The target is phosphoribosyl-AMP cyclohydrolase.

Target sequence: MALDPELTAQLKRNDDGLFAAVAQERSTGQVLMVAWMDDAALERTLATRRATYYSRSRQEYWVKGETSGHTQYVHDARLDCDGDTILLVVDQVGAACHTGNHSCFDTPSLSFEIDDGQTREEQAQARPGAAGAASS

Starting nanobody, numbered sequentially along the chain: EVQLVESGGGLVKPGGSLRLSCAASGFTVGDDQMAWFRQAPGKEREFVSKINRYGYTTYADSVKGRFTISRDNAKNSLYLQMNSLRAEDTAVYYCARYDFTPRSVTKIWGQGTLVTVSS

Co-folded model of the target and the binder:
Amino acid sequence: MALDPELTAQLKRNDDGLFAAVAQERSTGQVLMVAWMDDAALERTLATRRATYYSRSRQEYWVKGETSGHTQYVHDARLDCDGDTILLVVDQVGAACHTGNHSCFDTPSLSFEIDDGQTREEQAQARPGAAGAASS
Amino acid sequence: EVQLVESGGGLVKPGGSLRLSCAASGFTVGDDQMAWFRQAPGKEREFVSKINRYGYTTYADSVKGRFTISRDNAKNSLYLQMNSLRAEDTAVYYCARYDFTPRSVTKIWGQGTLVTVSS
Repeated sequence: MALDPELTAQLKRNDDGLFAAVAQERSTGQVLMVAWMDDAALERTLATRRATYYSRSRQEYWVKGETSGHTQYVHDARLDCDGDTILLVVDQVGAACHTGNHSCFDTPSLSFEIDDGQTREEQAQARPGAAGAASS
Repeated sequence: EVQLVESGGGLVKPGGSLRLSCAASGFTVGDDQMAWFRQAPGKEREFVSKINRYGYTTYADSVKGRFTISRDNAKNSLYLQMNSLRAEDTAVYYCARYDFTPRSVTKIWGQGTLVTVSS
């Protein structure tokens, strides 16, 4: 089934014909992963409710979970306001990430210069060793 | 039965041009995602170019600006215009149709046509 002409007209593709896709877990709201799509990947995703992506490194399409069984069933899909990113709201079976994590963002937090809710002046008054106690 | 038959390969000098053709049967070329791949001796098959049903094209970095993919829906055929050919372009060139199923993406391949770029 061809894409809706209005959708096709709104999509903004990079030089490789790609746009980003963000997978969000329906039950939790958790962002699971970011991947790439082109028009054909989006078309199959909308036709089948099976998340289909394009691998830049392998230059191939893949259906999420095709090999691993860690599938993504797509309940909803939305284009972002700039037209260059698709949100997929999915039921994720098992791990979304090739590392085995449920989300590709299940990683240590990056460090900030100041603690959450503090000014730079407030941070300068804190003990130097307290930097390791930063949350999230 | 889905079939893809490539033609137009041959021997050409560096800097020369060739036009490859892929005659399709059993499906409509304009309705599908179509591609060219190539395989040099001893190497894995690599992506060259693709065109979707909407006419959007993409190219491997190594061929951008030199190769042009196109199709002719009346002849049910896919083409690859290859200009400024280099020795590194020597390969068997394959036409491919992407076959999207609910659980996988596979490719249906032609038999290939040999392109040799040599002085």

Every structure here is predicted, and every binding outcome is computed from those structures rather than measured.

## Mutant 1: N52R

Problem: N52, in the binder's CDR2, only grazes target D39. What does arginine do in its place?

Solution: The change is expected to enhance affinity, and this mutant becomes the working design. R52 forms a salt bridge with target D38, hydrogen-bonds to the D16 backbone and rests against target Y54. Among other shifts, binder K50 leaves D38 for the target's Q59 backbone. Arginine's reach and positive charge probably suit this acidic patch.

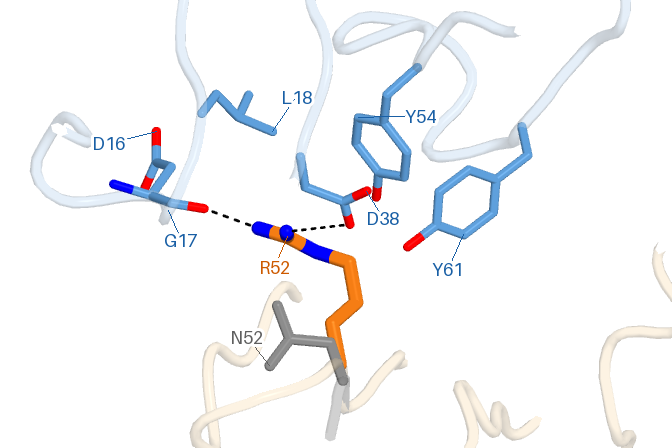
N52R, with the old side chain in gray, the new one in orange and target residues, including D16, D38 and Y54, in blue. These views use one predicted model apiece and draw its polar contacts as dashes; the text follows the consensus of the predictions, so the two can differ.

## Mutant 2: R53H

Problem: Next along CDR2, R53 forms a salt bridge with target E43. How does histidine compare?

Solution: A large reduction in affinity is expected. The mutant cannot be placed reliably on the target, so its contacts are unknown. Histidine is shorter and mostly neutral, and probably cannot maintain the charge pair.

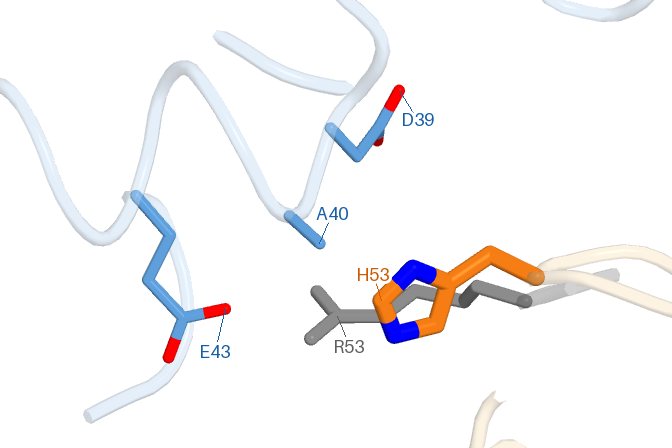
R53H beside target D39, A40 and E43.

## Mutant 3: R53L

Problem: What happens when leucine replaces binder R53, the partner of target E43?

Solution: This too is expected to reduce affinity sharply, and no dependable binding mode emerges. Leucine offers hydrophobic bulk without charge, so both replacements suggest a need for a long, positive side chain. R53 stays.

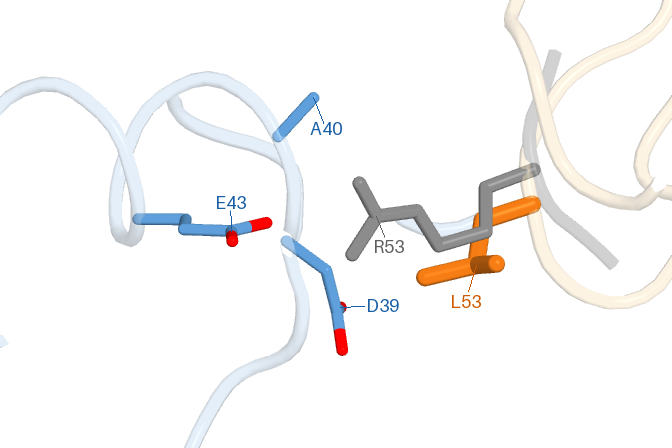
R53L beside target D39, A40 and E43.

## Mutant 4: K107T

Problem: K107, in CDR3, makes a salt bridge with target E60. What follows from a change to threonine?

Solution: Predicted affinity falls, so K107 is kept. T107 has no lasting target contact. Elsewhere, binder T58 loses a hydrogen bond to target Q59, and binder Y98 moves its hydrogen bond from E60 to the Q59 backbone. With several contacts shifting, the cost cannot be assigned to the salt bridge alone.

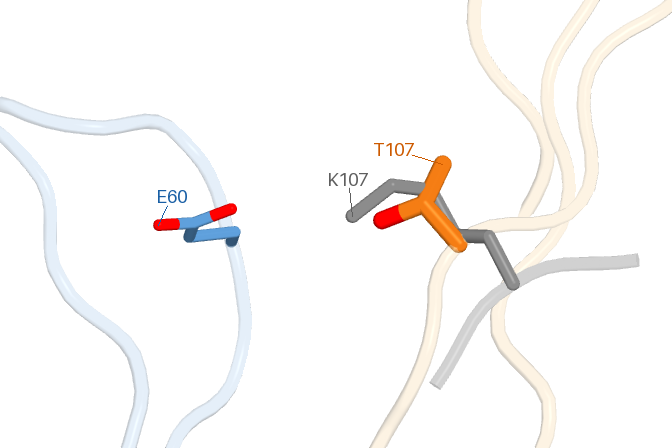
K107T with target E60.

## Mutant 5: R52H

Problem: R52 in CDR2 touches target D16, D38 and Y54. How does the design fare with histidine there?

Solution: Histidine is expected to reduce affinity greatly, and R52 remains. The modelled complex is too uncertain to show new contacts. Like the original asparagine, histidine probably lacks the length and charge to engage all three partners.

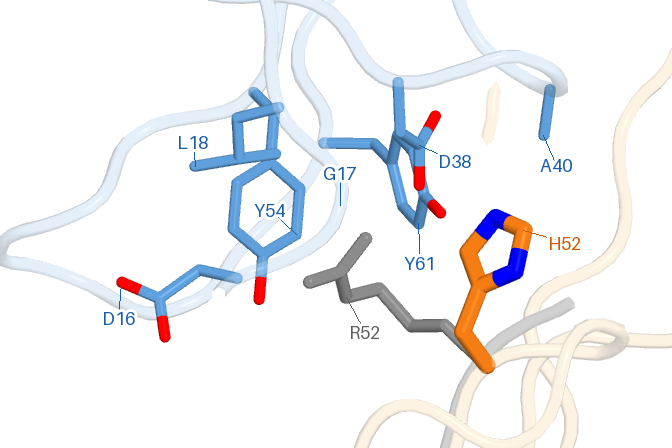
R52H among target residues including D16, D38 and Y54.

## Mutant 6: P102T

Problem: P102, in CDR3, lightly brushes target R44, T48 and R50. What is the effect of threonine?

Solution: Enhanced affinity is expected, and P102T joins the working design. T102 makes a backbone hydrogen bond with target R44. Binder Q33 and F100 settle against target A40, Q33 hydrogen-bonds to target Y61, and binder R103 no longer sits near the like-charged target R50. Removing proline frees a backbone NH and loosens the loop, which may let it seat better.

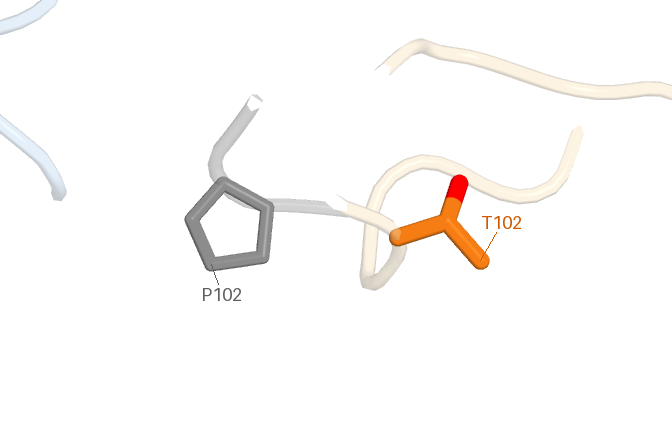
P102T, with no target residue near enough to be drawn.

## Mutant 7: Y56S

Problem: Y56 in CDR2 lies against target R13, D16 and G17. What if it becomes serine?

Solution: Expected affinity drops steeply, so Y56 stays. The prediction gives no trustworthy arrangement of the two proteins. Serine keeps a hydroxyl but gives up the broad ring that probably covers this target loop.

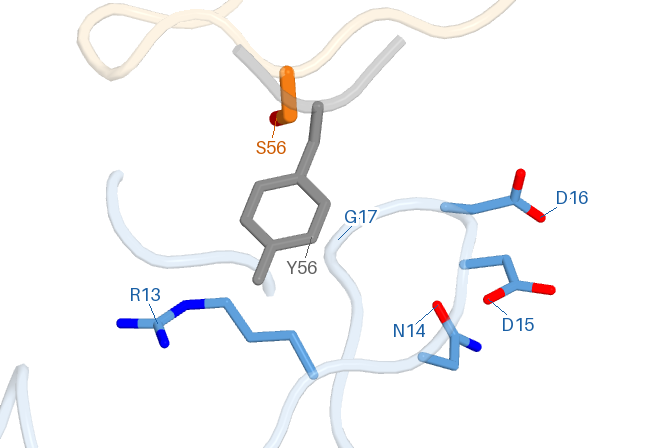
Y56S beside the target loop from R13 to G17.

## Mutant 8: G30S

Problem: G30, in CDR1, has no consistent contact with the target. Does serine make a difference?

Solution: Affinity is expected to stay about the same, and the working design keeps glycine. S30 finds no regular partner either, which suggests that this position lies outside the interface.

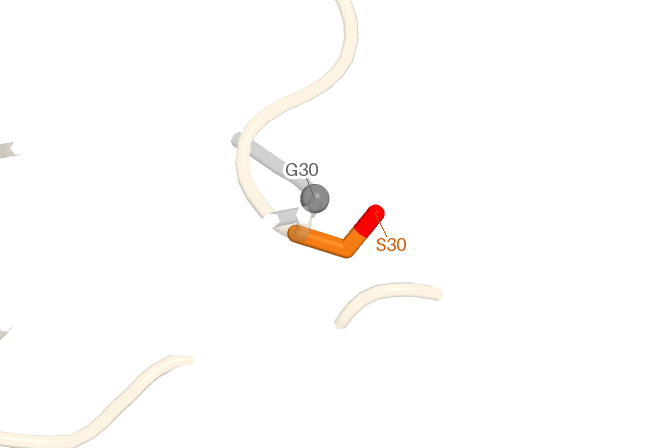
G30S, with no target residue near enough to be drawn.

## Mutant 9: T58S

Problem: T58 in CDR2 rests against target Q59. What does serine, one methyl group smaller, do here?

Solution: Serine is expected to enhance affinity and is carried forward. S58 hydrogen-bonds to Q59, while binder Q33 loses its hydrogen bond to target Y61. Without the methyl group, the hydroxyl may turn more freely toward its polar neighbour.

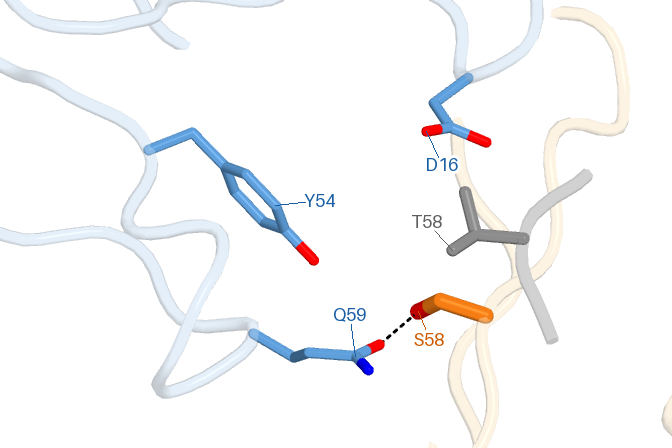
T58S with target D16, Y54 and Q59.

## Mutant 10: F100D

Problem: F100, in CDR3, nestles against target A40, R44 and Y61 and makes a backbone hydrogen bond with R44. How does aspartate compare?

Solution: The change is expected to reduce affinity severely and is set aside. No reliable complex is predicted. Although aspartate could in principle pair with R44, the site probably needs a large nonpolar surface, and partly burying a charge is costly.

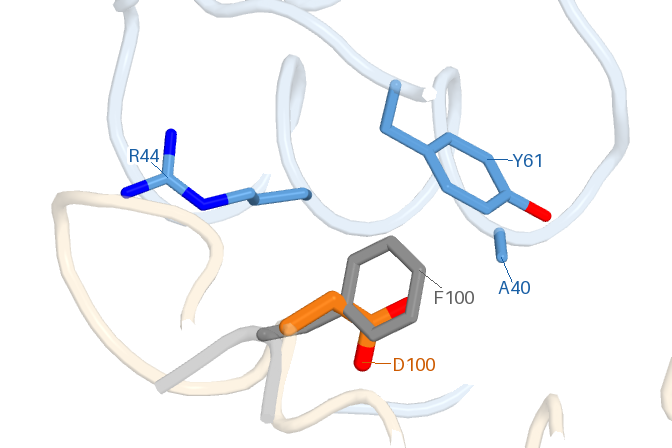
F100D with target A40, R44 and Y61.

## Mutant 11: Y56H

Problem: In the current working design, binder Y56 covers target D15, D16 and G17. What happens with histidine's ring instead?

Solution: Much lower affinity is expected, and tyrosine is retained. H56 still lies on the target loop, touching R13, D16 and G17. Other contacts rearrange, with binder K50 losing its links to target Q59 and E60. A smaller, more polar ring may fit less well, but the contacts do not fully explain so large a drop.

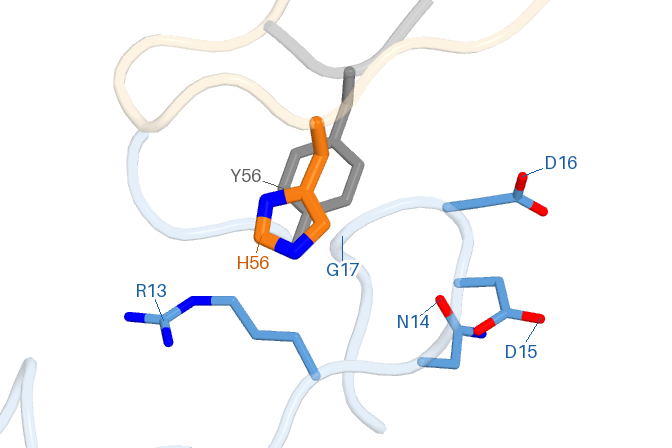
Y56H beside the target loop from R13 to G17.

## Mutant 12: V105K

Problem: V105 in CDR3 sits against target R44 and Y61. What does lysine bring?

Solution: It is expected to reduce affinity markedly, so V105 stays. The binder's placement becomes uncertain. A long, positive side chain probably crowds a spot suited to compact valine, and R44 may repel it.

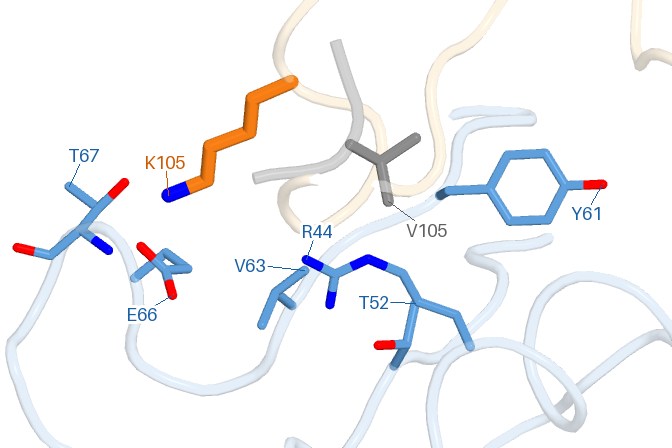
V105K among target residues including R44, Y61, V63 and E66.

## Mutant 13: Y56R

Problem: Binder Y56 touches target G17 and the acidic D15 and D16. How does arginine fare in this setting?

Solution: Predicted affinity is greatly reduced, with no well-defined binding mode, and Y56 is kept. Nearby acids do not guarantee a useful salt bridge. Taken together, serine, histidine and arginine suggest that this loop prefers tyrosine's broad, uncharged face.

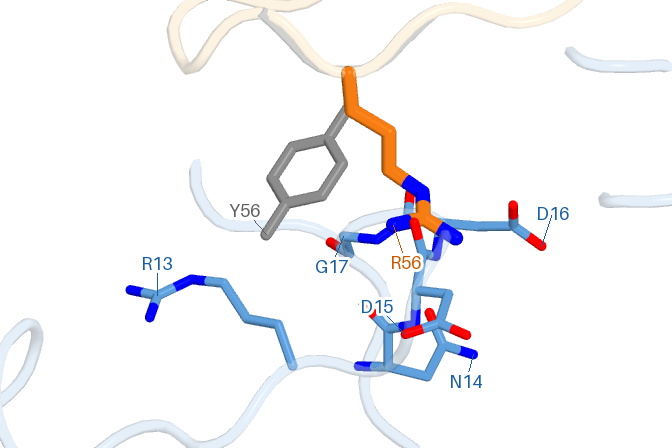
Y56R beside the target loop from R13 to G17.

## Mutant 14: F100G

Problem: Binder F100 contacts target A40, R44 and Y61, and its hydrogen bond with R44 involves the backbone. What results from glycine here?

Solution: A steep loss of affinity is expected, and F100 remains. The model cannot position this mutant with any certainty. Glycine removes the ring without adding a charge, so lost packing is the likeliest cause it shares with aspartate. Extra loop flexibility may add to the cost.

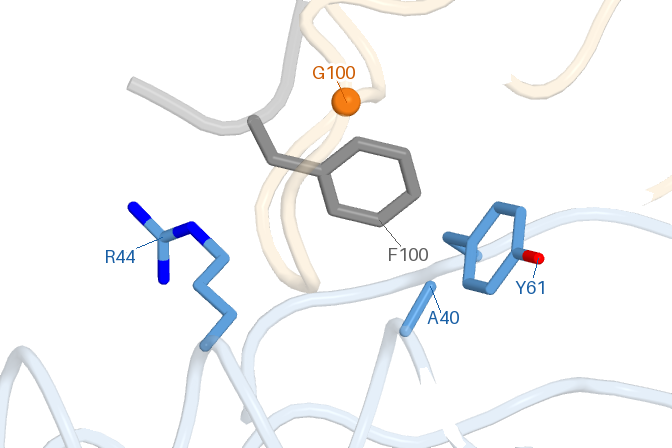
F100G with target A40, R44 and Y61.

## Mutant 15: K50N

Problem: K50, in CDR2, hydrogen-bonds to the backbone of target Q59 and forms a salt bridge with E60. What does asparagine do?

Solution: Asparagine is expected to enhance affinity, and it enters the working design. N50 hydrogen-bonds to target Y54. Binder Y98 leaves E60 and bonds to the Q59 backbone, while binder S58 loses its hydrogen bond to Q59. A short, neutral side chain may fit better beside the binder's positive R52, although the contacts alone do not settle the reason.

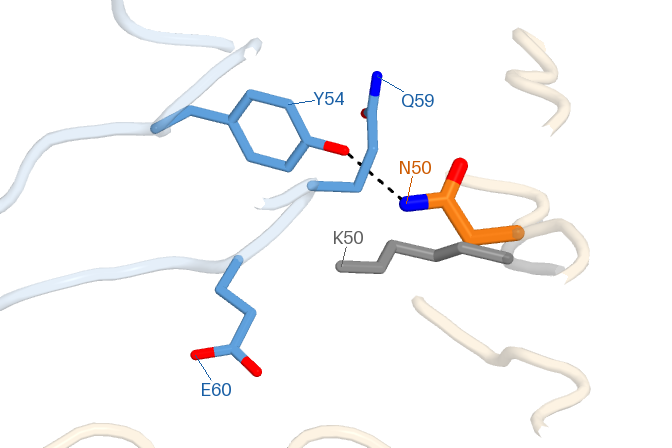
K50N with target Y54, Q59 and E60.

## Mutant 16: K107H

Problem: Binder K107 still pairs with target E60. What is the effect of histidine at this CDR3 position?

Solution: Expected affinity is essentially unchanged, so lysine stays. H107 makes no persistent target contact, while binder S58 regains its hydrogen bond to target Q59, which may compensate. Both threonine and histidine lose the salt bridge, yet only threonine, tried in an earlier working design, lowers predicted affinity. The bridge therefore appears not to be essential.

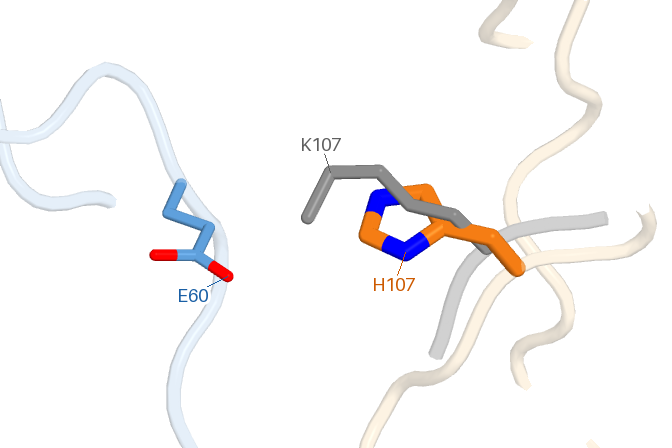
K107H with target E60.

## What the predictions favor

The best design overall is K50N/N52R/T58S/P102T. Its interface is modelled with confidence, and together the four changes are expected to enhance affinity greatly over the start.

Final sequence: EVQLVESGGGLVKPGGSLRLSCAASGFTVGDDQMAWFRQAPGKEREFVSNIRRYGYTSYADSVKGRFTISRDNAKNSLYLQMNSLRAEDTAVYYCARYDFTTRSVTKIWGQGTLVTVSS

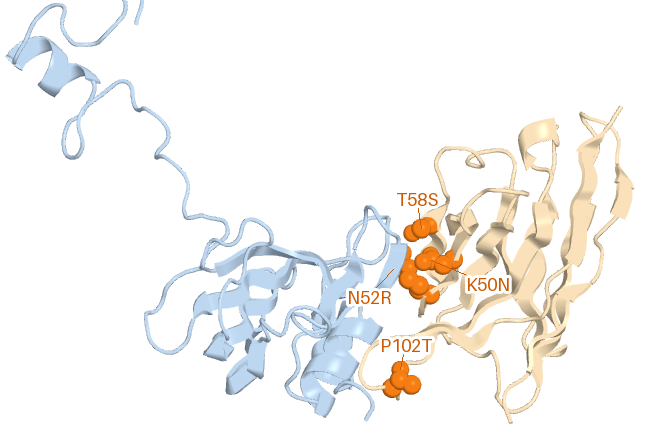
The whole final complex, with the target in pale blue, the binder in pale orange and the side chains of K50N/N52R/T58S/P102T as orange spheres.

In CDR2, the predictions favor long, positive side chains at two positions: R52 for target D38 and the D16 backbone, and R53 for target E43. They also favor tyrosine at 56, lying across the target loop from R13 to G17, while binder Y54 meets target R13 and D39. Small polar residues do better at 50 and 58, with N50 bonding to target Y54, though S58 holds no steady contact in the final model.

In CDR3, they favor aromatic F100 against target A40, R44 and Y61, and compact, nonpolar V105 against Y61, which binder Q33 and Y98 also touch. Threonine is preferred to proline at 102, where it makes a backbone hydrogen bond with target R44. Binder position 107 accepts lysine or histidine, and position 30 accepts glycine or serine.

The predictions argue against replacing R52 or R53 with shorter, neutral residues, giving up the rings of Y56 or F100, and placing lysine at 105 or, less severely, threonine at 107. Charge appears to help only in particular spots, and in these mutants it never substitutes for a well-packed aromatic or nonpolar side chain.